# Substitutions in a nanobody against a Nautiliaceae DUF309 protein

A methionine on a helix stood out in the modelled binding site, between a pair of glutamate-bearing and lysine-bearing turns. The target was a DUF309 domain-containing protein from Nautiliaceae, possibly one domain of it, and the binder was a 122-residue nanobody. Every structure and outcome described here was computed, not measured.

Target sequence: MNEFEKYKQYIINGQYFEAHEVLEEVWQELRKTDDEIQWAYKGLINAAVAMELKKRKRKEEVYKMVWGNFEKYRKFYELSEEIKKTAEFAEKYKPF

Starting nanobody, numbered sequentially along the chain: QVQLQESGGGLVQAGGSLRLSCAASGNLASLNIMGWYRQAPGKEREFVASISSDGRTLYADSVKGRFTISRDNAKNTVYLQMNSLKPEDTAVYYCAVYLLTVGSTIIEYEYWGQGTQVTVSS

The predicted pose of the binder on its target:
Amino acid sequence: MNEFEKYKQYIINGQYFEAHEVLEEVWQELRKTDDEIQWAYKGLINAAVAMELKKRKRKEEVYKMVWGNFEKYRKFYELSEEIKKTAEFAEKYKPF
Amino acid sequence: QVQLQESGGGLVQAGGSLRLSCAASGNLASLNIMGWYRQAPGKEREFVASISSDGRTLYADSVKGRFTISRDNAKNTVYLQMNSLKPEDTAVYYCAVYLLTVGSTIIEYEYWGQGTQVTVSS
Repeated sequence: MNEFEKYKQYIINGQYFEAHEVLEEVWQELRKTDDEIQWAYKGLINAAVAMELKKRKRKEEVYKMVWGNFEKYRKFYELSEEIKKTAEFAEKYKPF
Repeated sequence: QVQLQESGGGLVQAGGSLRLSCAASGNLASLNIMGWYRQAPGKEREFVASISSDGRTLYADSVKGRFTISRDNAKNTVYLQMNSLKPEDTAVYYCAVYLLTVGSTIIEYEYWGQGTQVTVSS
């Protein structure tokens, strides 16, 4: 399974921390480059972090603000069909 | 460590205005949320407004249209402009900073100021 398939499977299982980890590992290498795809990864990471913060019972204003970062990077989800579908999937799990 | 210093509280007549400031000392994580909470006597502390490091804002319904939050990132300072004040806005106002660091783990820090009294007379 590639990282996006793992991400989605972890989210289905309620393992939002693990979902963020699988993309974080790739993003750490991407952030050393000029590749715009890094911002798509950062957006998907923030979606999972927002879900995790709600699971941890943090205040709504906290995870709403983190989810805002997922929305901030929306234009980068068009960089590949796989990322676009992964972002559409993540949208279904919006934690508010 | 982050230390918070509030200022700008005081006594004001209903319909008046006040501007609160809160300066944060120390290094803030790239993802941070600065905000204001308030606590009236005999009530639980309640959310007022917050602003993220990229300028996105959130307001409690009770203050929408009357209060404006802003920040100066160069000074690590958050402001709360309070207009059309009502006696029910009387409370101790607390500055808060939430830091989030995301890496191999998710690390959260929450810091609070000492509070500044706002009193709105009728």

In the starting model, binder I33 and S52 rested on that methionine, target M65. CDR3 reached a hydrophobic patch around target F17, H20 and V49, and its E108 paired with target R56 and R58. Each mutant was built on the incumbent, the best design so far, and compared with it. All substitutions were in the binder.

## 1. S104R

S104 in CDR3 only grazed target F17, H20 and E21. The mutant was predicted to bind far better and became the incumbent. Arginine added just a light touch on target E24, so direct contacts explained little; attraction to the nearby glutamates may have helped.

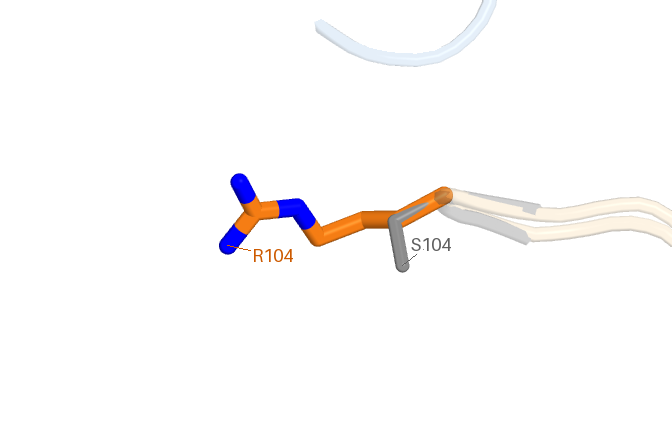
S104R, with the old side chain gray and the new one orange; target residues, blue in the close-ups, are too distant to be drawn here. Throughout, dashed lines are the polar contacts of just the one model drawn; a bond that most other predictions lack is treated as absent in the text.

## 2. L100F

L100 in CDR3 lay lightly against target V49, L53 and V66. The calculation strongly disfavored phenylalanine and produced no reliable complex. Although the surroundings were hydrophobic, they may have lacked room for a rigid ring.

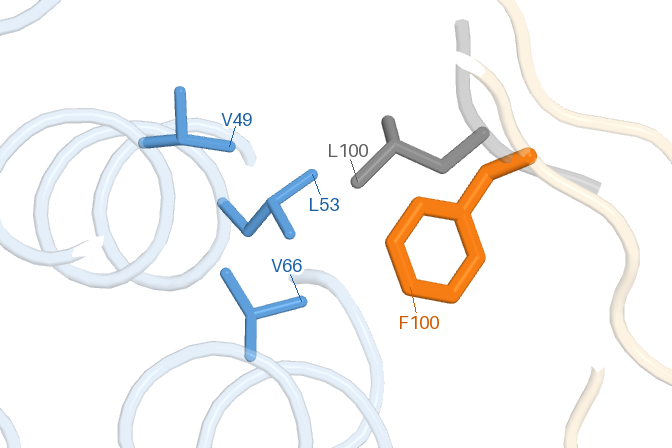
L100F with target V49, L53 and V66.

## 3. R56K+L58K+G103R

In CDR2, binder R56 lay on target G68 and hydrogen-bonded to N69 and the M65 backbone, while L58 covered target E61 and M65. The backbone of CDR3 G103 hydrogen-bonded to target H20. Predicted binding was far worse, with no dependable placement. Arginine may have crowded the close approach at 103, but the CDR2 changes could also have been responsible.

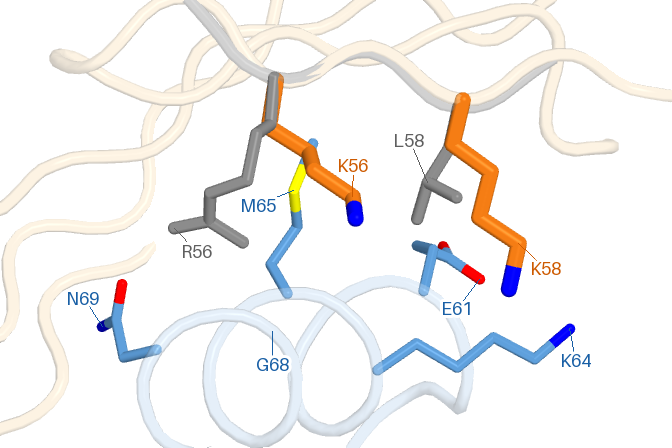
R56K and L58K overlaid on the earlier pose, with target E61, M65, G68 and N69.

## 4. V102T+R104E+E108K

Within CDR3, V102 rested on target V49, R104 skirted target E21 and E24, and E108 formed salt bridges with target R56 and R58. This mutant was heavily disfavored and could not be docked with confidence. Both charge reversals would have brought like charges together, and threonine put a hydroxyl at a nonpolar contact.

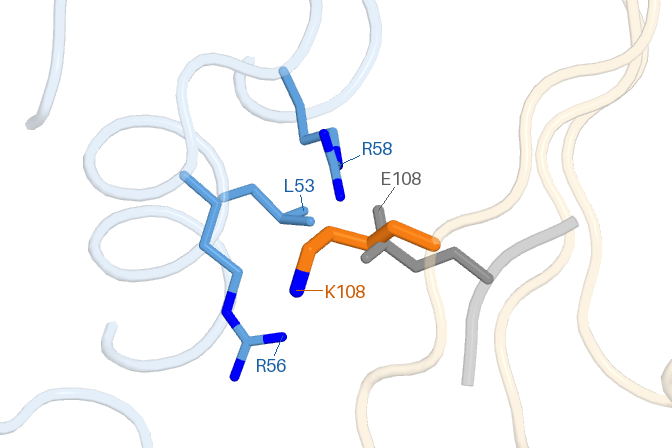
E108K with target L53, R56 and R58.

## 5. L31I+R104M+I106L

L31 in CDR1 brushed target N69, R104 made only glancing contacts, and I106 in CDR3 sat on target F17, H20, V49 and E52. The combination was predicted to bind better and was carried forward. I31 met target M65, M104 lay along target E21, E24 and E25, and L106 kept the patch except for E52. Closer packing may have outweighed the lost charge, though no substitution could be credited alone.

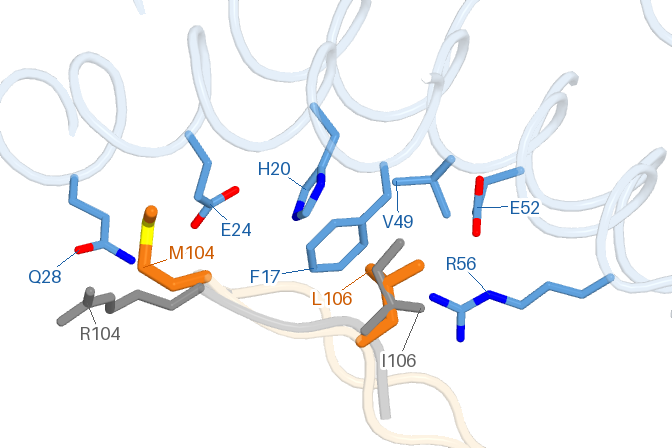
I106L and R104M with target F17, H20, E24, V49 and E52.

## 6. I31L+T101V+E110Y

I31 rested on target M65. In CDR3, T101 had no steady partner and E110 formed a salt bridge with target K59. The calculation favored this mutant, making it the incumbent. The restored L31 held M65, V101 remained uninvolved, and Y110 grazed target R58. Framework Y37 moved its hydrogen bond from target E61 to K59, while binder S50 hydrogen-bonded to E61 and I33 packed against it. This rearrangement may have compensated for the lost salt bridge.

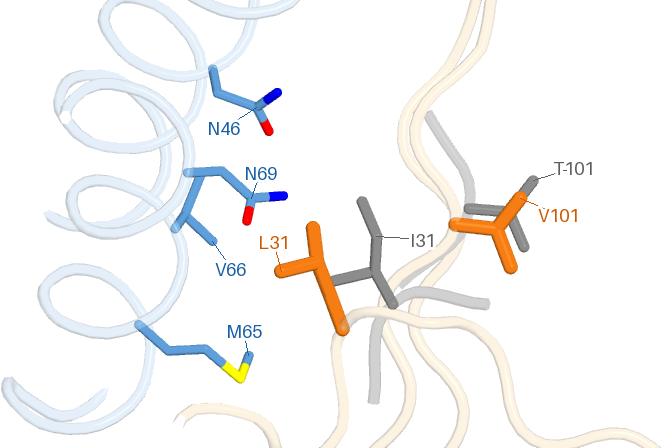
I31L and T101V with target N46, M65, V66 and N69.

## 7. S50D+R56G+L58I

In CDR2, S50 hydrogen-bonded to target E61, L58 grazed the same residue, and binder R56 brushed target K64 and M65. The mutant was predicted to bind much worse, and its position was unresolved. Aspartate facing a glutamate was a plausible cause, although glycine might also have loosened the loop.

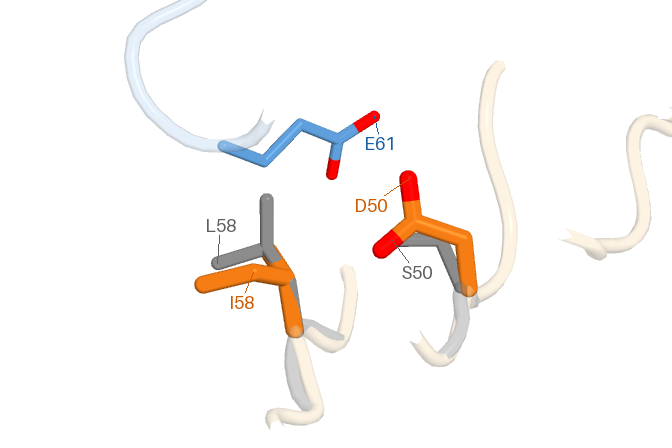
L58I and S50D overlaid on the earlier pose, with target E61.

## 8. I33F

I33 in CDR1 nestled against target E61, V62 and M65. Phenylalanine was strongly disfavored. It retained only M65, and the L31 contact with M65 and the S50 hydrogen bond disappeared, while binder Y37 returned to target E61. The larger ring probably disturbed the fit of its neighbors against the helix.

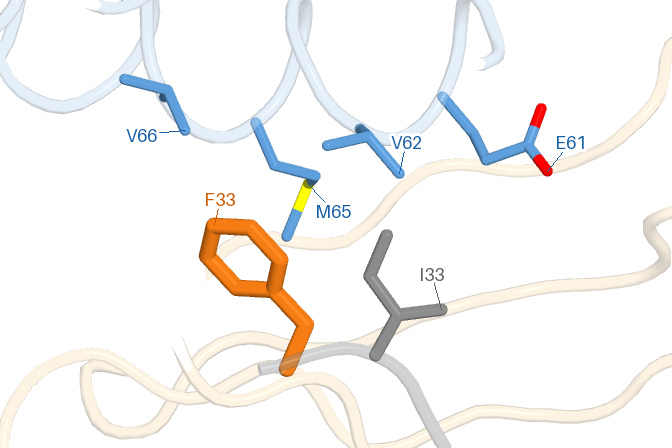
I33F with target E61, V62, M65 and V66.

## 9. L31S+G103Y+E108Q

L31 covered target M65, G103 made its backbone bond to target H20, and E108 paired with target R58. Predicted binding fell sharply, and no credible pose emerged. Reduced hydrophobic cover, bulk in place of glycine and a neutralized charge were all possible causes.

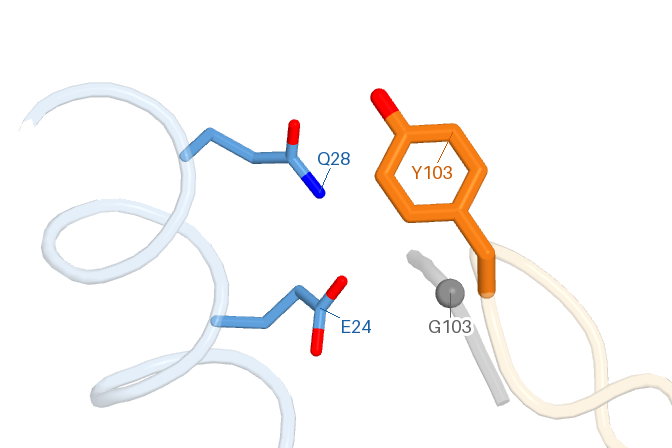
G103Y with target E24 and Q28.

## 10. T105K

T105 in CDR3 made slight contact with target F17. The calculation rated the mutant about the same, so the incumbent stayed. Lysine touched F17 just as lightly, suggesting a peripheral position with room for a charge.

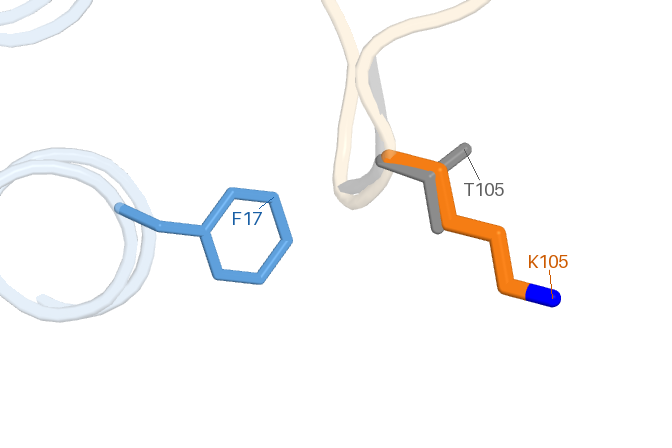
T105K with target F17.

## 11. I33G+V101T+M104L

I33 bridged target E61, V62 and M65, V101 lacked a lasting contact, and M104 lay on target E24 and E25. The mutant was predicted to bind far worse and had no settled orientation. Removing the side chain at 33 probably left a gap against the helix, though that change was not isolated.

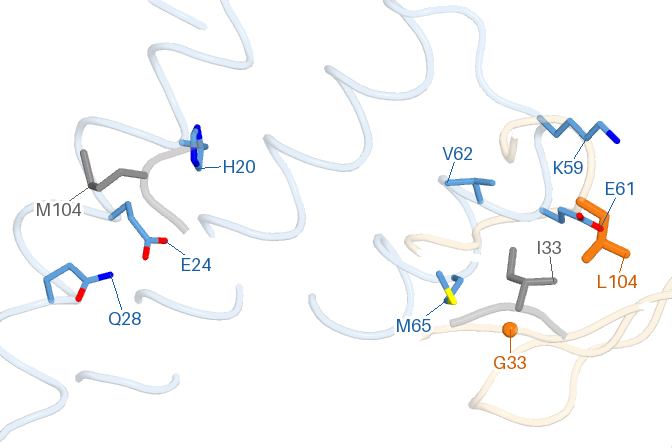
M104L and I33G overlaid on the earlier pose, with target E24, E61, V62 and M65.

## 12. L31W+S53F+E108S

L31 rested on target M65, S53 in CDR2 skimmed it, and E108 held target R58. The calculation strongly disfavored the set, returning no trustworthy complex. Two aromatics may have crowded the methionine, and serine could not replace the salt bridge.

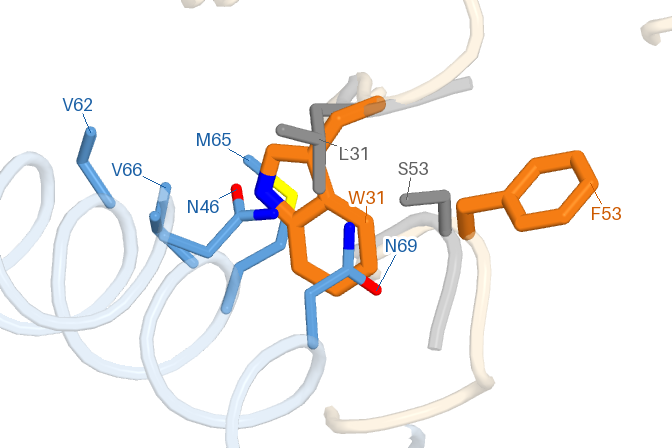
L31W and S53F overlaid on the earlier pose, with target N46, V62, M65 and N69.

## 13. L58H

L58 in CDR2 scarcely reached target E61. Predicted binding was essentially unchanged, and the incumbent was kept. Histidine made no steady contact, so the leucine's light touch apparently mattered little.

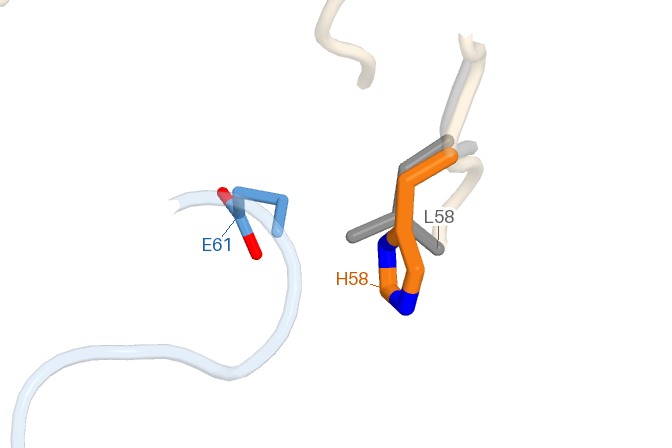
L58H with target E61.

## 14. L99D

L99 in CDR3 had no consistent contact with the target. Aspartate was neither favored nor disfavored and was not adopted. It also stayed clear of the target. Binder E108 regained a salt bridge with target R56, without an evident predicted benefit.

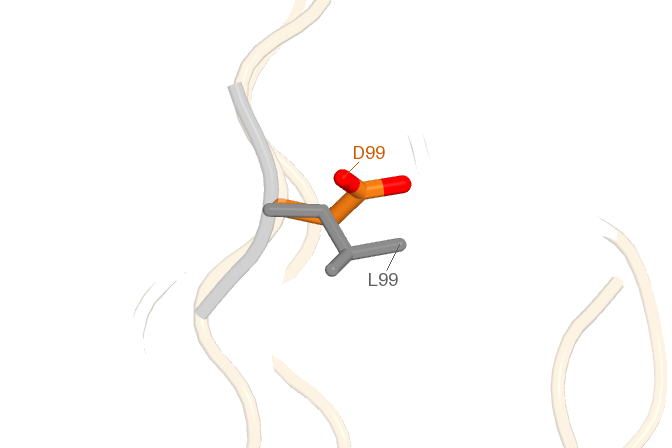
L99D, with no target residue near enough to be drawn.

## 15. L31I+S52Y+D54E

L31 and CDR2 S52 both leaned on target M65, and D54 in CDR2 grazed target M65 and G68. This mutant was predicted to bind much worse. It did gain contacts: Y52 hydrogen-bonded to target N69, and E54 paired with target K72. However, I31 left M65, binder I33 and S50 lost target E61, and binder Y37 switched from target K59 to E61. Since I31 had been accommodated in mutant 5, the larger CDR2 side chains may have shifted the binder.

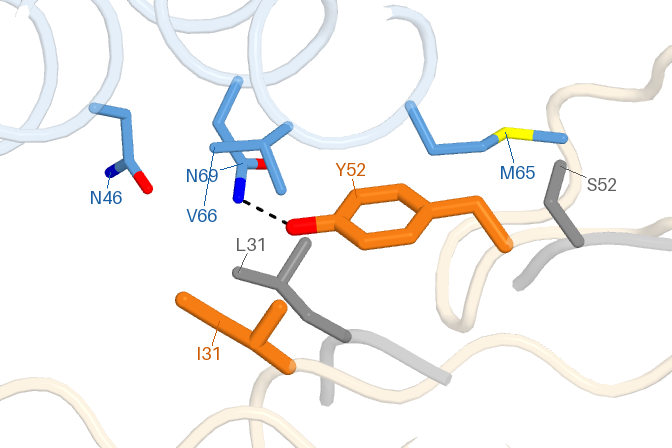
S52Y and L31I with target N46, M65, V66 and N69.

## 16. L31F+S50Y+Y98A

L31 sat on target M65, S50 bonded to target E61, and Y98 in CDR3 covered target V62. The calculation disfavored these changes by a wide margin and left the pose uncertain. Added bulk at 31 and 50, or lost packing at 98, could have spoiled the fit.

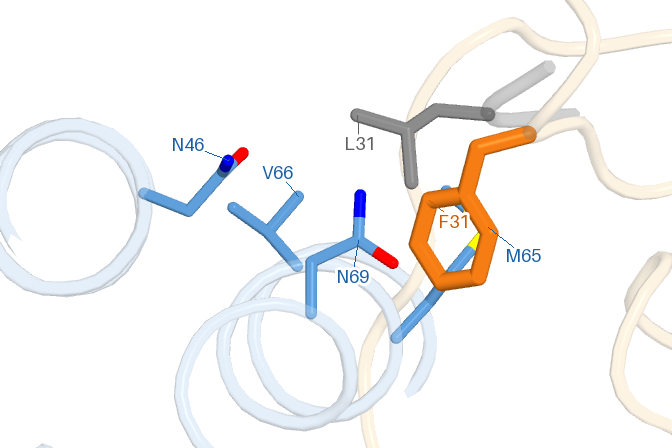
L31F overlaid on the earlier pose, with target N46, M65, V66 and N69.

## 17. Y98P+L100F+Y110F

Y98 lay on target V62, L100 lightly touched target V49, L53 and V66, and Y110 grazed target R58. Predicted binding was far worse, with no convincing complex. L100F had been strongly disfavored alone and may have sufficed here; proline could also have distorted CDR3.

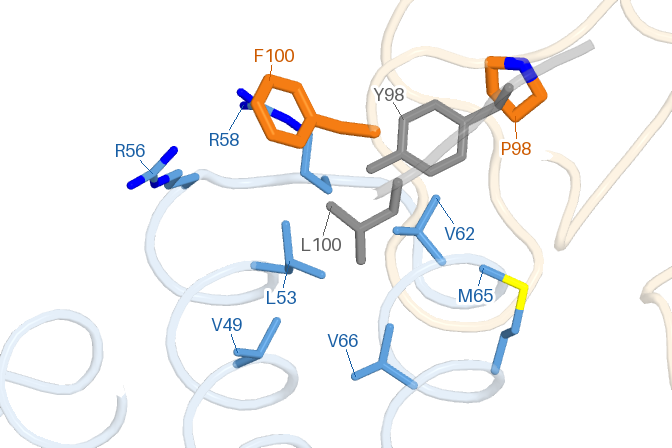
L100F and Y98P overlaid on the earlier pose, with target V49, L53, V62 and V66.

## The resulting design

Mutant 6 was the best overall, differing from the start by T101V+S104M+I106L+E110Y. It was predicted to bind far better than the starting nanobody, with a confidently modelled interface.

Final sequence: QVQLQESGGGLVQAGGSLRLSCAASGNLASLNIMGWYRQAPGKEREFVASISSDGRTLYADSVKGRFTISRDNAKNTVYLQMNSLKPEDTAVYYCAVYLLVVGMTLIEYYYWGQGTQVTVSS

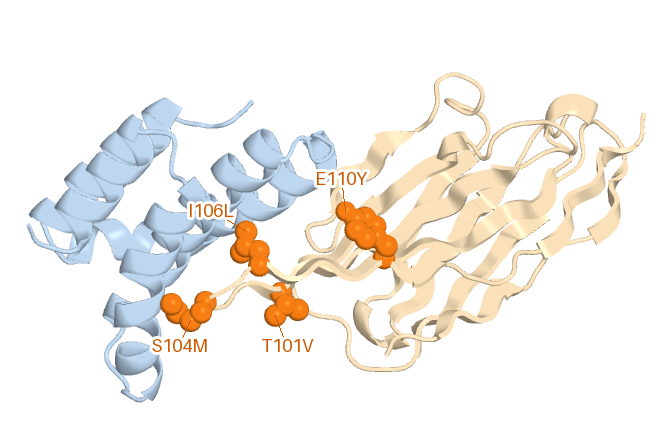
The final complex, with the target pale blue, the binder pale orange and side chains that differ from the start as orange spheres.

## What the target wants

The predictions favored a close fit around target E61, V62 and M65: aliphatic side chains at binder 31 and 33, small serines at 50 and 52, and tyrosine at 98. Binder S50 and Y37 supplied hydrogen bonds to target E61 and K59.

In CDR3, the favored design placed V102 and L106 on the patch formed by target F17, H20 and V49, with G103 bonding through its backbone to H20. Position 104 suited a long, flexible side chain, arginine or methionine, near target E24. An acid at 108 complemented target R58. Binder positions 58, 99 and 105 each tolerated the change tested there alone.

The clearest things to avoid were phenylalanine at 33 or 100, each strongly disfavored alone. Evidence from combined substitutions also argued, less directly, against bulk at 31, 50, 52 or 103, removing the side chain at 33, acids at 50 or 104, and losing the acid at 108.